The target is CcbP, a calcium-binding protein from Anabaena.

Target sequence: MEIIVDAYGPEEQAIGWYCYLENNLQFPFSARYIDRRPRSGCDIVREVTVTGLAELEECEAEIYVLIDWDGDPLPVPLRKVDPFTTDEKTLEAVGDWHYWVDQGYGYT

Starting binder sequence: SDNAIKKALKEIPAEELGKFLVENLEDIINDLEKYKKLPLADKAEDIFANAKKRAKKDKKAKKLLKKLLSRAILKFPDDSDIFVEFAFAMAAN

Predicted complex (target, then binder):
């Protein structure tokens, strides 16, 4: 993984991740949005189409992507988006982000 | 106080729903942490559900509600699941 990690502060890491994802995600792509609801006791899975990244300024704490929501963009956290596409760049880039978040490295 | 909100939501004509959403839901979304600590916080979901029912009759109110939900997701990331659930429920109907 060639993502900038320990050499930079949170702002530079956020910009680096945003640029990496912007360059490697192939929009649009199909995905599942996974809502882990502790109150309900089970995950809710919804099929979505991811159409873009949110603005850089909106990704200060974590990466948000835009999904098609009845003809309008809706921002959702990329950590809850599981792509099912054949595009290897998209699969690898989302997987890299999930690994980063799962390690607890987040820049928040 | 939550009776007053519920009554207002039930009695508002469709044309005024957009104004109510701007004046009340925007404040609730902008200060959701504050409202979660009050008895009215338990009623936030009822407020969104009632606003959703009225927005089905008024496209301007629907567009405004979509914008407010998008802002809430970004402003309150720890509670984003609640707002995303509302967004999907709104689209399903």
């Amino acid at each position: 993984m060639e993502i900038i990690v320990d050499a930079y502060g949170p702002e530079e890491q956020a910009i680096g991740w945003y640029c990496y994802l912007e360059n490697n995600l192939q929009f649009p792509f199909s995905a599942r949005y996974i809502d882990r609801r502790p109150r309900s006791g089970c995950d809710i899975v919804r099929e979505v189409t991811v159409t873009g990244l949110a603005e850089l300024e909106e990704c200060e704490a974590e990466i948000y992507v835009l999904i098609d929501w009845d003809g309008d963009p809706l921002p959702v956290p990329l950590r809850k988006v599981d792509p099912f596409t054949t595009d290897e760049k998209t699969l690898e880039a989302v997987g890299d982000w999930h690994y980063w978040v799962d390690q607890g490295y987040g820049y928040t | 106080s939550d009776n007053a909100i519920k009554k207002a939501l039930k009695e508002i004509p469709a044309e005024e729903l957009g104004k109510f959403l701007v004046e009340n839901l925007e404040d609730i979304i902008n200060d959701l942490e504050k409202y979660k600590k009050l008895p009215l916080a338990d009623k936030a979901e009822d407020i969104f559900a009632n606003a959703k029912k009225r927005a089905k009759k008024d496209k301007k109110a629907k567009k405004l509600l979509k914008k407010l939900l998008s802002r809430a997701i970004l402003k309150f990331p720890d509670d984003s699941d609640i707002f995303v659930e509302f967004a999907f429920a709104m689209a399903a109907n």

Every structure and binding outcome here came from computation, not from experiment.

## Mutant 1

Carrying L69F + P77Q + F88Y, the binder was predicted to be far weaker than the parent sequence. L69 had rested against the target's W69, F88 against its Y33, R46, V48 and I67, and P77 at the fringe. The mutant could not be placed reliably, so crowding by the larger side chains was only a possible cause.

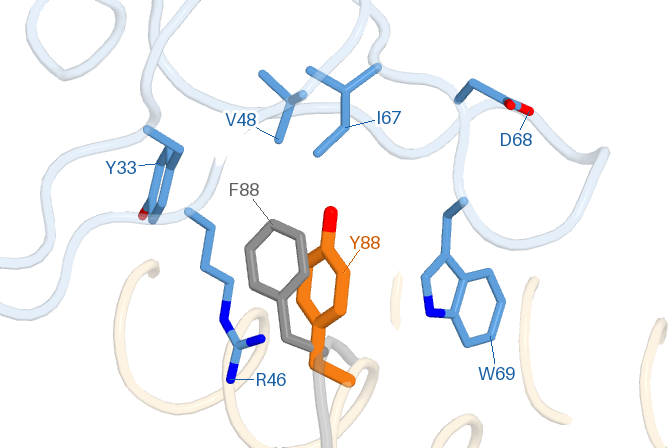
F88Y beside target Y33, R46, V48 and I67, with the old side chain gray, the new one orange and target residues blue. The close-ups each come from a single predicted structure, whose polar contacts are dashed; some don't hold up in repeat predictions, and the text doesn't count them.

## Mutant 2

The computed outcome for L69M + L74E was a large loss, again with no dependable binding arrangement. The binder's L74 had lain against the target's E58, Y64 and P75. Glutamate there would put a negative charge beside E58, although L69M may also have contributed.

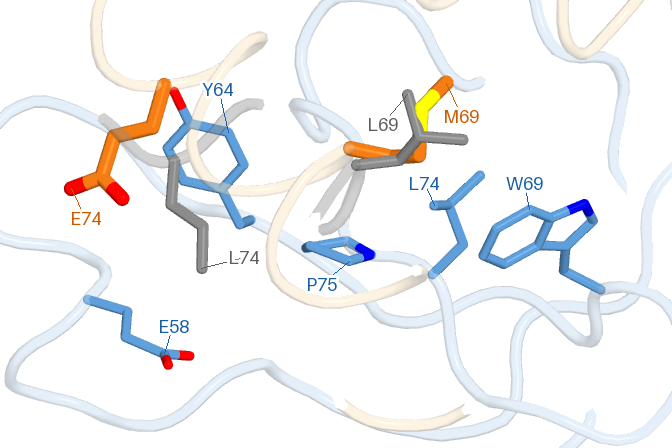
L74E and L69M, laid onto the parent's pose, near target E58, Y64, W69 and P75.

## Mutant 3

Once D46E + L74K was made, predicted binding worsened. Position 46 stayed off the interface. K74 kept leucine's neighbors, adding a salt bridge to the target's E58 and a backbone hydrogen bond to Y64. However, the binder's K66 lost its bonds to target D70, and V84 left target V76. An attractive new charge pair did not guarantee a better interface.

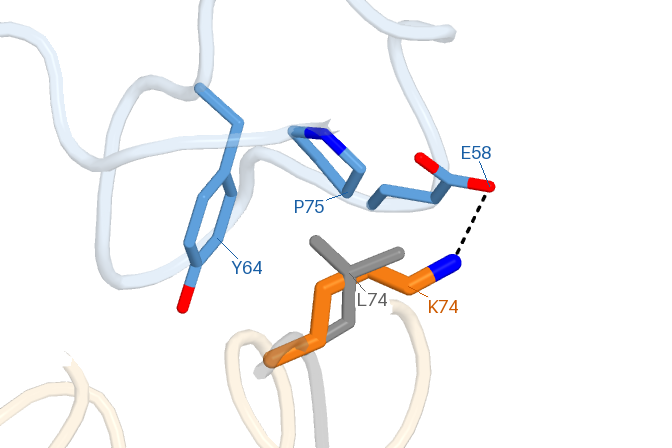
L74K with target E58, Y64 and P75.

## Mutant 4

With I47V + L74I, the modelled grip was about the same, and the parent sequence was kept. Position 47 lay off the interface, while I74 still met the target's E58, Y64 and P75. A similarly sized hydrophobic residue seemed tolerable here.

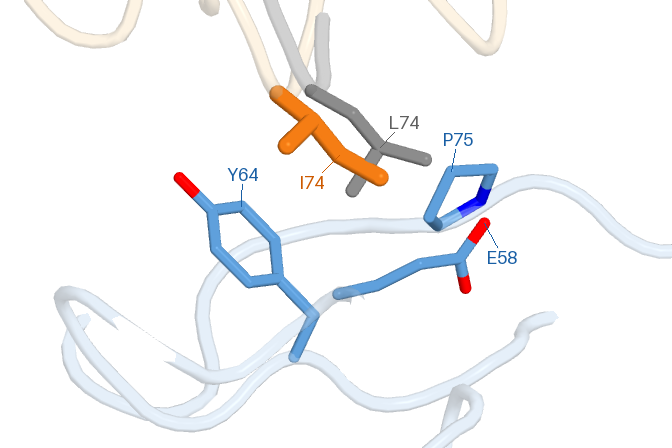
L74I with target E58, Y64 and P75.

## Mutant 5

Under I47V + V84I + F86M, predicted binding was better, and this became the parent sequence. Only position 84 touched the target, meeting Y33 and V76 before and after. Isoleucine's extra carbon may have filled that hydrophobic site more fully, but it was not tested alone. Elsewhere, the binder's D79 gained a salt bridge to target R39 and E85 reached target I44, while D81 lost its bonds to Y33 and K80.

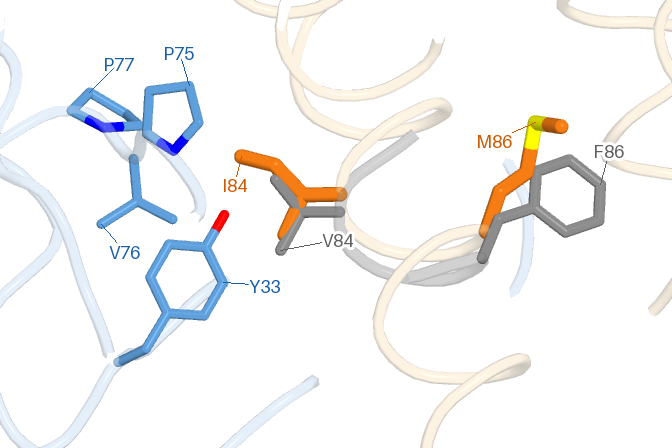
V84I and F86M, with target Y33, P75, V76 and P77.

## Mutant 6

Carrying K63N + L69W + E85M, the binder was expected to be much weaker, and it sat differently on the target. Position 63 lost a salt bridge to target D72, and position 85 lost its contacts with S40 and I44. The new tryptophan met the target's L74 and P75 instead of W69, suggesting that it did not fit leucine's place.

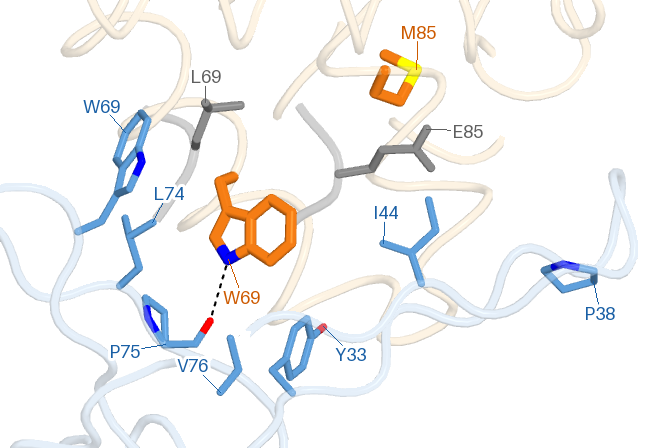
L69W and E85M, with target I44, W69, L74 and P75.

## Mutant 7

The predicted outcome for I5K + L74K + I84E was a loss. Position 5 had only grazed the target, and K74 again paired with target E58. E84 bonded to the target's Y33 and K80, but gave up V76 and lay near the negative D35. The polar gains apparently did not repay the loss of hydrophobic side chains.

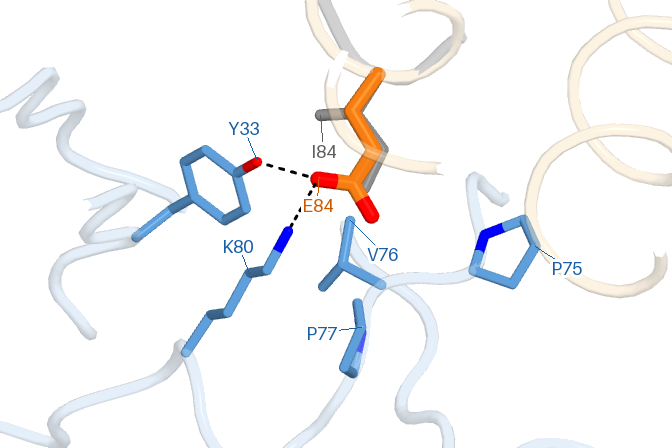
I84E with target Y33, V76 and K80.

## Mutant 8

When I12K + K62E was made, the binder was predicted to bind better, and both mutations were carried forward. Position 12 made no lasting contact, and position 62 actually lost its salt bridge to target D70. The binder's D81 moved clear of the like-charged target D35, but other contacts vanished too, leaving the gain without a clear explanation.

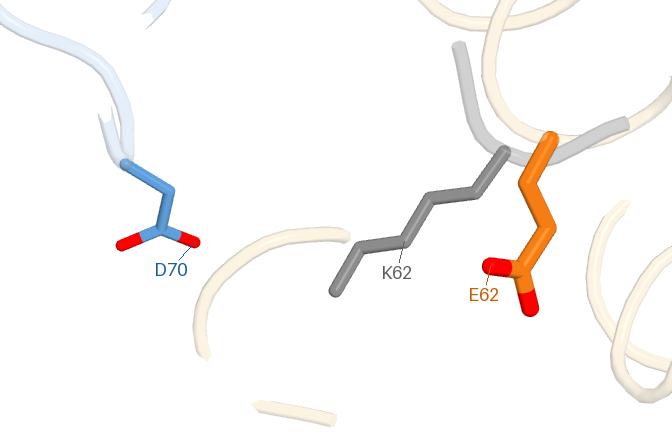
K62E with target D70.

## Mutant 9

With E45Q + L69R + E85F, the modelled grip was far worse, and no trustworthy complex emerged. E45 had paired with the target's R39, and E85 had skimmed the stretch from D35 to P38. The mutations removed two acids near target arginines and put a charge where leucine had met target W69, any of which could have hurt.

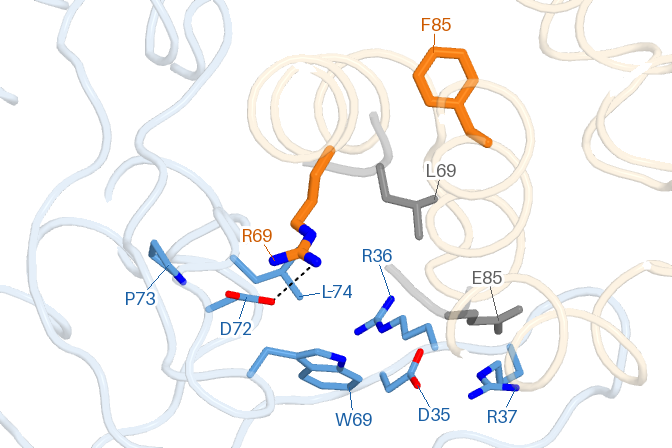
L69R and E85F, with target D35, R37 and W69.

## Mutant 10

Under S70L + I73L + E85Q, computed binding was much worse. L70 met the target's W69 and L74, whereas serine had met P75. L73 kept P75 but lost target L74, and Q85 hydrogen-bonded to D35. The binder's K66 and L74 also lost their holds on the target's W69 backbone and Y64, respectively, hinting that added bulk had disturbed the seating of their helix.

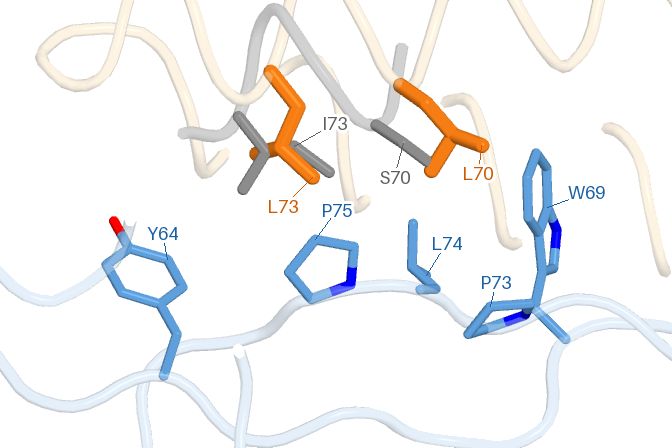
S70L and I73L, with target Y64, W69, L74 and P75.

## Mutant 11

Carrying I73V + E85N + F88Y, the binder was predicted to be weaker. The shorter V73 no longer reached the target's L74, and Y88 kept R46 and I67 but lost Y33. N85 formed hydrogen bonds to target D35 and R46, which apparently did not make up for the thinner nonpolar contact.

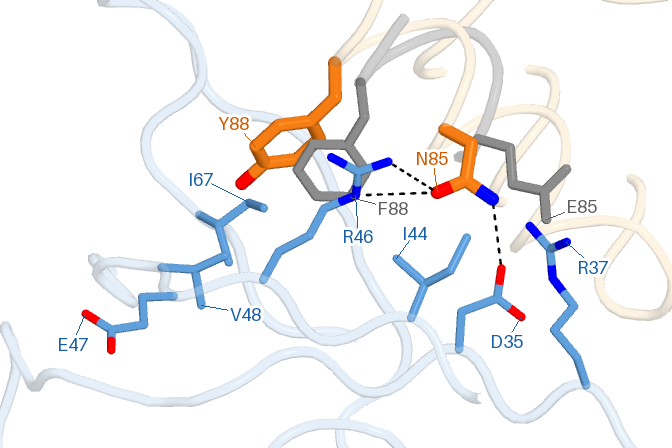
F88Y and E85N, with target D35, R46, V48 and I67.

## Mutant 12

The modelled outcome for E45A + I82V was a loss. Alanine removed the salt bridge from position 45 to the target's R39, a plausible cause, since position 82 stayed off the interface. The binder's D81 also came close to the like-charged target D35.

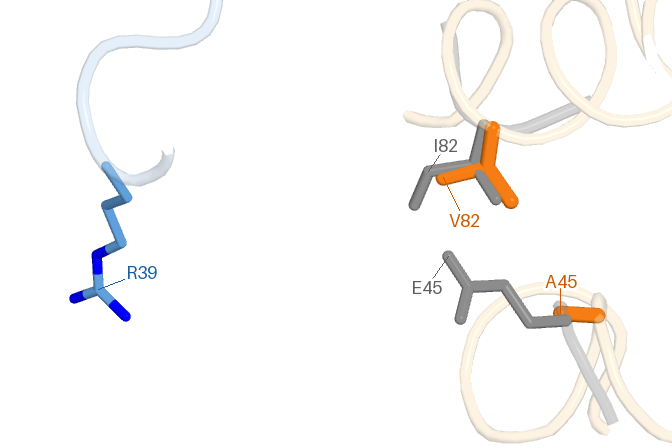
E45A and I82V, with target R39.

## Mutant 13

Once E45Q + L68Q + L74I was made, predicted binding fell sharply and the binder shifted. I74 kept leucine's partners, as in mutant 4, so suspicion fell on the other mutations. Q45 lost the bridge to target R39, while Q68, out of contact with the target, may have unsettled the binder's own core.

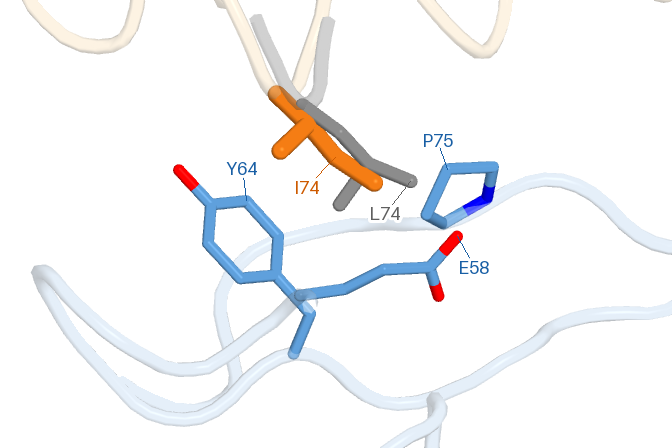
L74I with target E58, Y64 and P75.

## Mutant 14

With K6L + K52F + I82V, the computed grip was better, and this became the parent sequence. None of these positions engaged the target before or after, and the binder's D81 even approached the like-charged target D35. The contacts did not explain the gain, which may have arisen within the binder's fold.

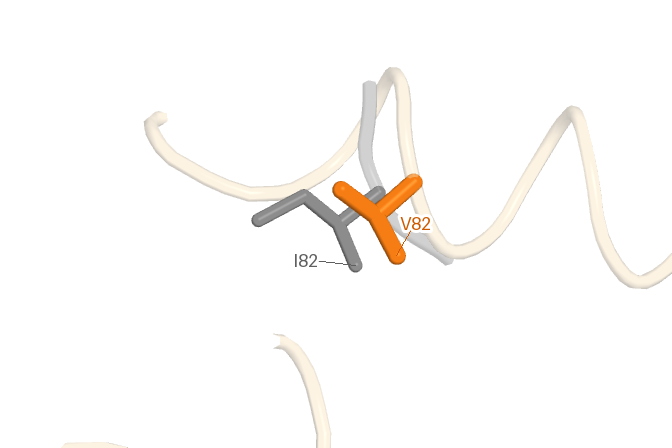
I82V, with no target residue close enough to draw.

## Mutant 15

Under D2T + L32P, predicted binding was far worse. Neither position contacted the target in either form. Position 32 lay in the binder's second helix, where proline, which cannot donate a backbone hydrogen bond, may have disrupted the fold.

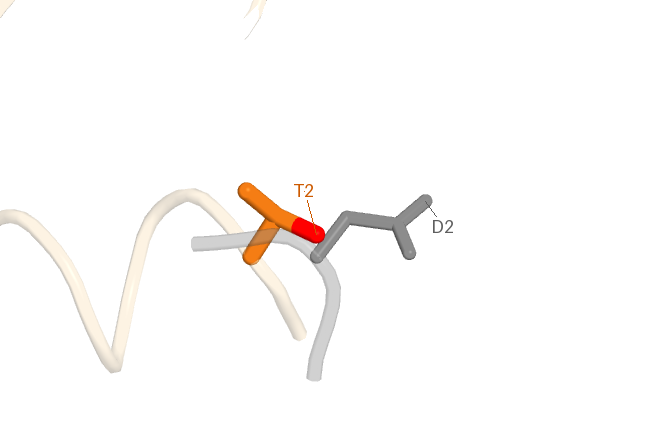
D2T, with no target residue near enough to show.

## Mutant 16

Carrying P39L + E45A + D46E, the binder was predicted to be about as strong as the parent sequence, which was retained. All three positions were off the interface. Unlike in mutant 12, E45 had no salt bridge to lose, which may explain why alanine was now tolerated.

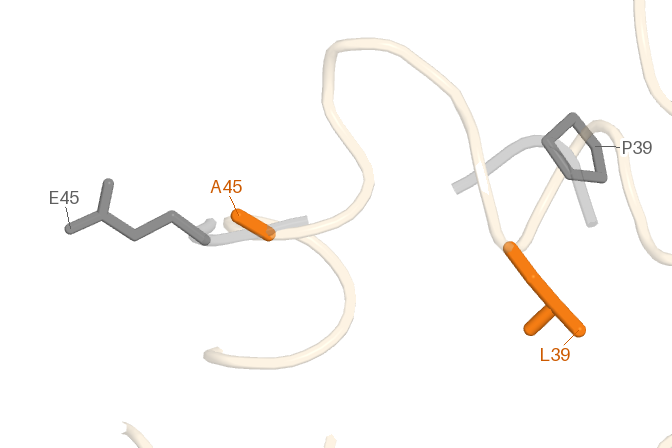
P39L and E45A, with the old binder laid onto the new pose and no target residue close enough to draw.

## Mutant 17

The computed outcome for L69N + I84L + F88I was a large loss, with no reliable placement. L69 had met the target's W69, I84 its Y33 and V76, and F88 its Y33, R46, V48 and I67. Making position 69 polar and removing the ring at 88 probably eroded the hydrophobic face, though the effects could not be separated.

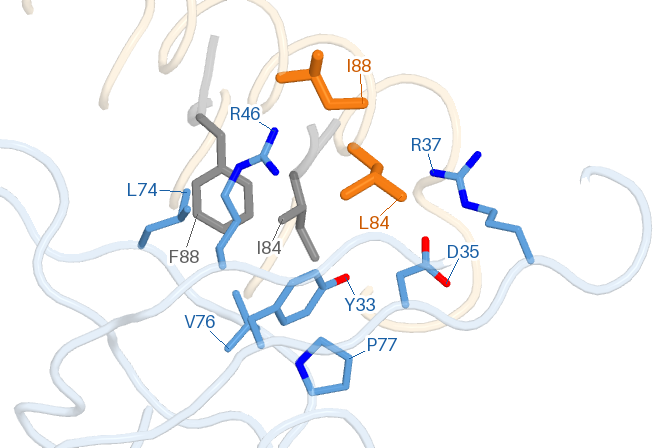
I84L and F88I, laid onto the parent's pose, with target Y33, R46 and V76.

## Mutant 18

When E11K + A41G + A72F was made, the binder was expected to bind worse. None of these positions touched the target, and new contacts elsewhere, including the binder's F52 against target W69, did not account for the decline. A bulky ring at 72 or a more flexible loop at 41 might have disturbed the fold.

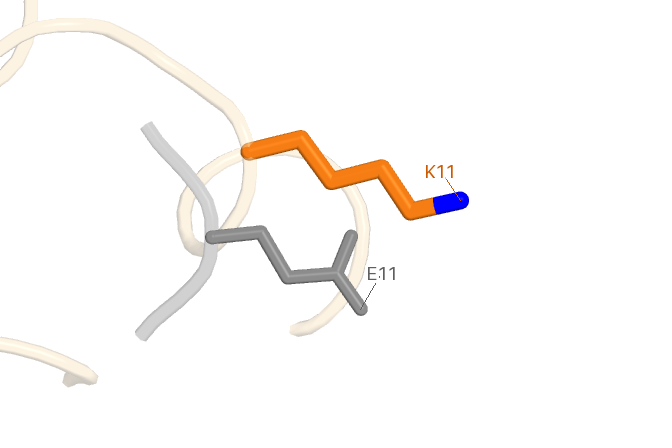
E11K, with no target residue within drawing range.

## Mutant 19

With K66M + L74H, the modelled grip was far worse. M66 still leaned on the target's W69 but lost lysine's hydrogen bond to that backbone and its salt bridge to D72. H74 kept leucine's neighbors and added a hydrogen bond to the backbone of target E58. Losing the lysine's charge was a likely cause, although histidine may also have suited its site poorly.

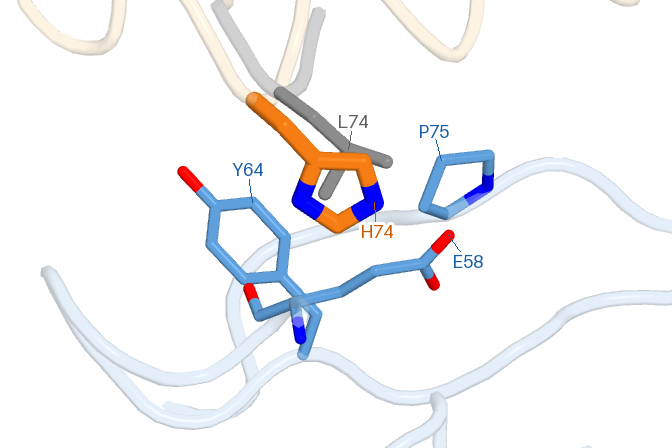
L74H with target E58, Y64 and P75.

## The final design

The best design was mutant 14, predicted to bind far better than the starting sequence. It combined I47V + V84I + F86M, I12K + K62E and K6L + K52F + I82V.

Final sequence: SDNAILKALKEKPAEELGKFLVENLEDIINDLEKYKKLPLADKAEDVFANAFKRAKKDKKAEKLLKKLLSRAILKFPDDSDVFIEMAFAMAAN

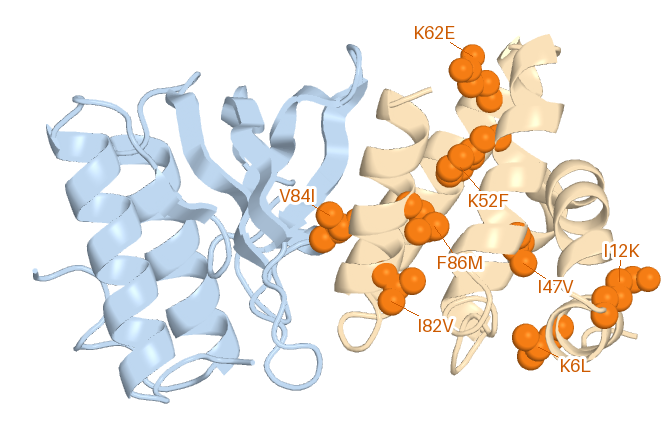
The final complex, with the target pale blue, the binder pale orange and side chains that differ from the start as orange spheres.

The predictions favored a largely hydrophobic face on the binder's fourth and fifth helices. L69, A87 and M90 gathered around the target's W69, and every mutant that replaced L69 fared far worse, though always alongside other mutations. A small residue at 70 and isoleucine at 73 suited the target's L74–P75 stretch. Position 74 favored leucine, or possibly isoleucine, against E58, Y64 and P75. Isoleucine at 84 covered Y33 and V76, while phenylalanine at 88 spanned Y33, R46, V48 and I67.

Charge was favored at particular spots, with the binder's K66 paired to target D72 and its E85 to target R37. The predictions argued against trading nonpolar contacts for new hydrogen bonds or salt bridges, adding bulk at 69 or 70, and putting proline in a helix. Positions away from the interface also deserved attention, since predicted binding both rose and fell when only they were changed.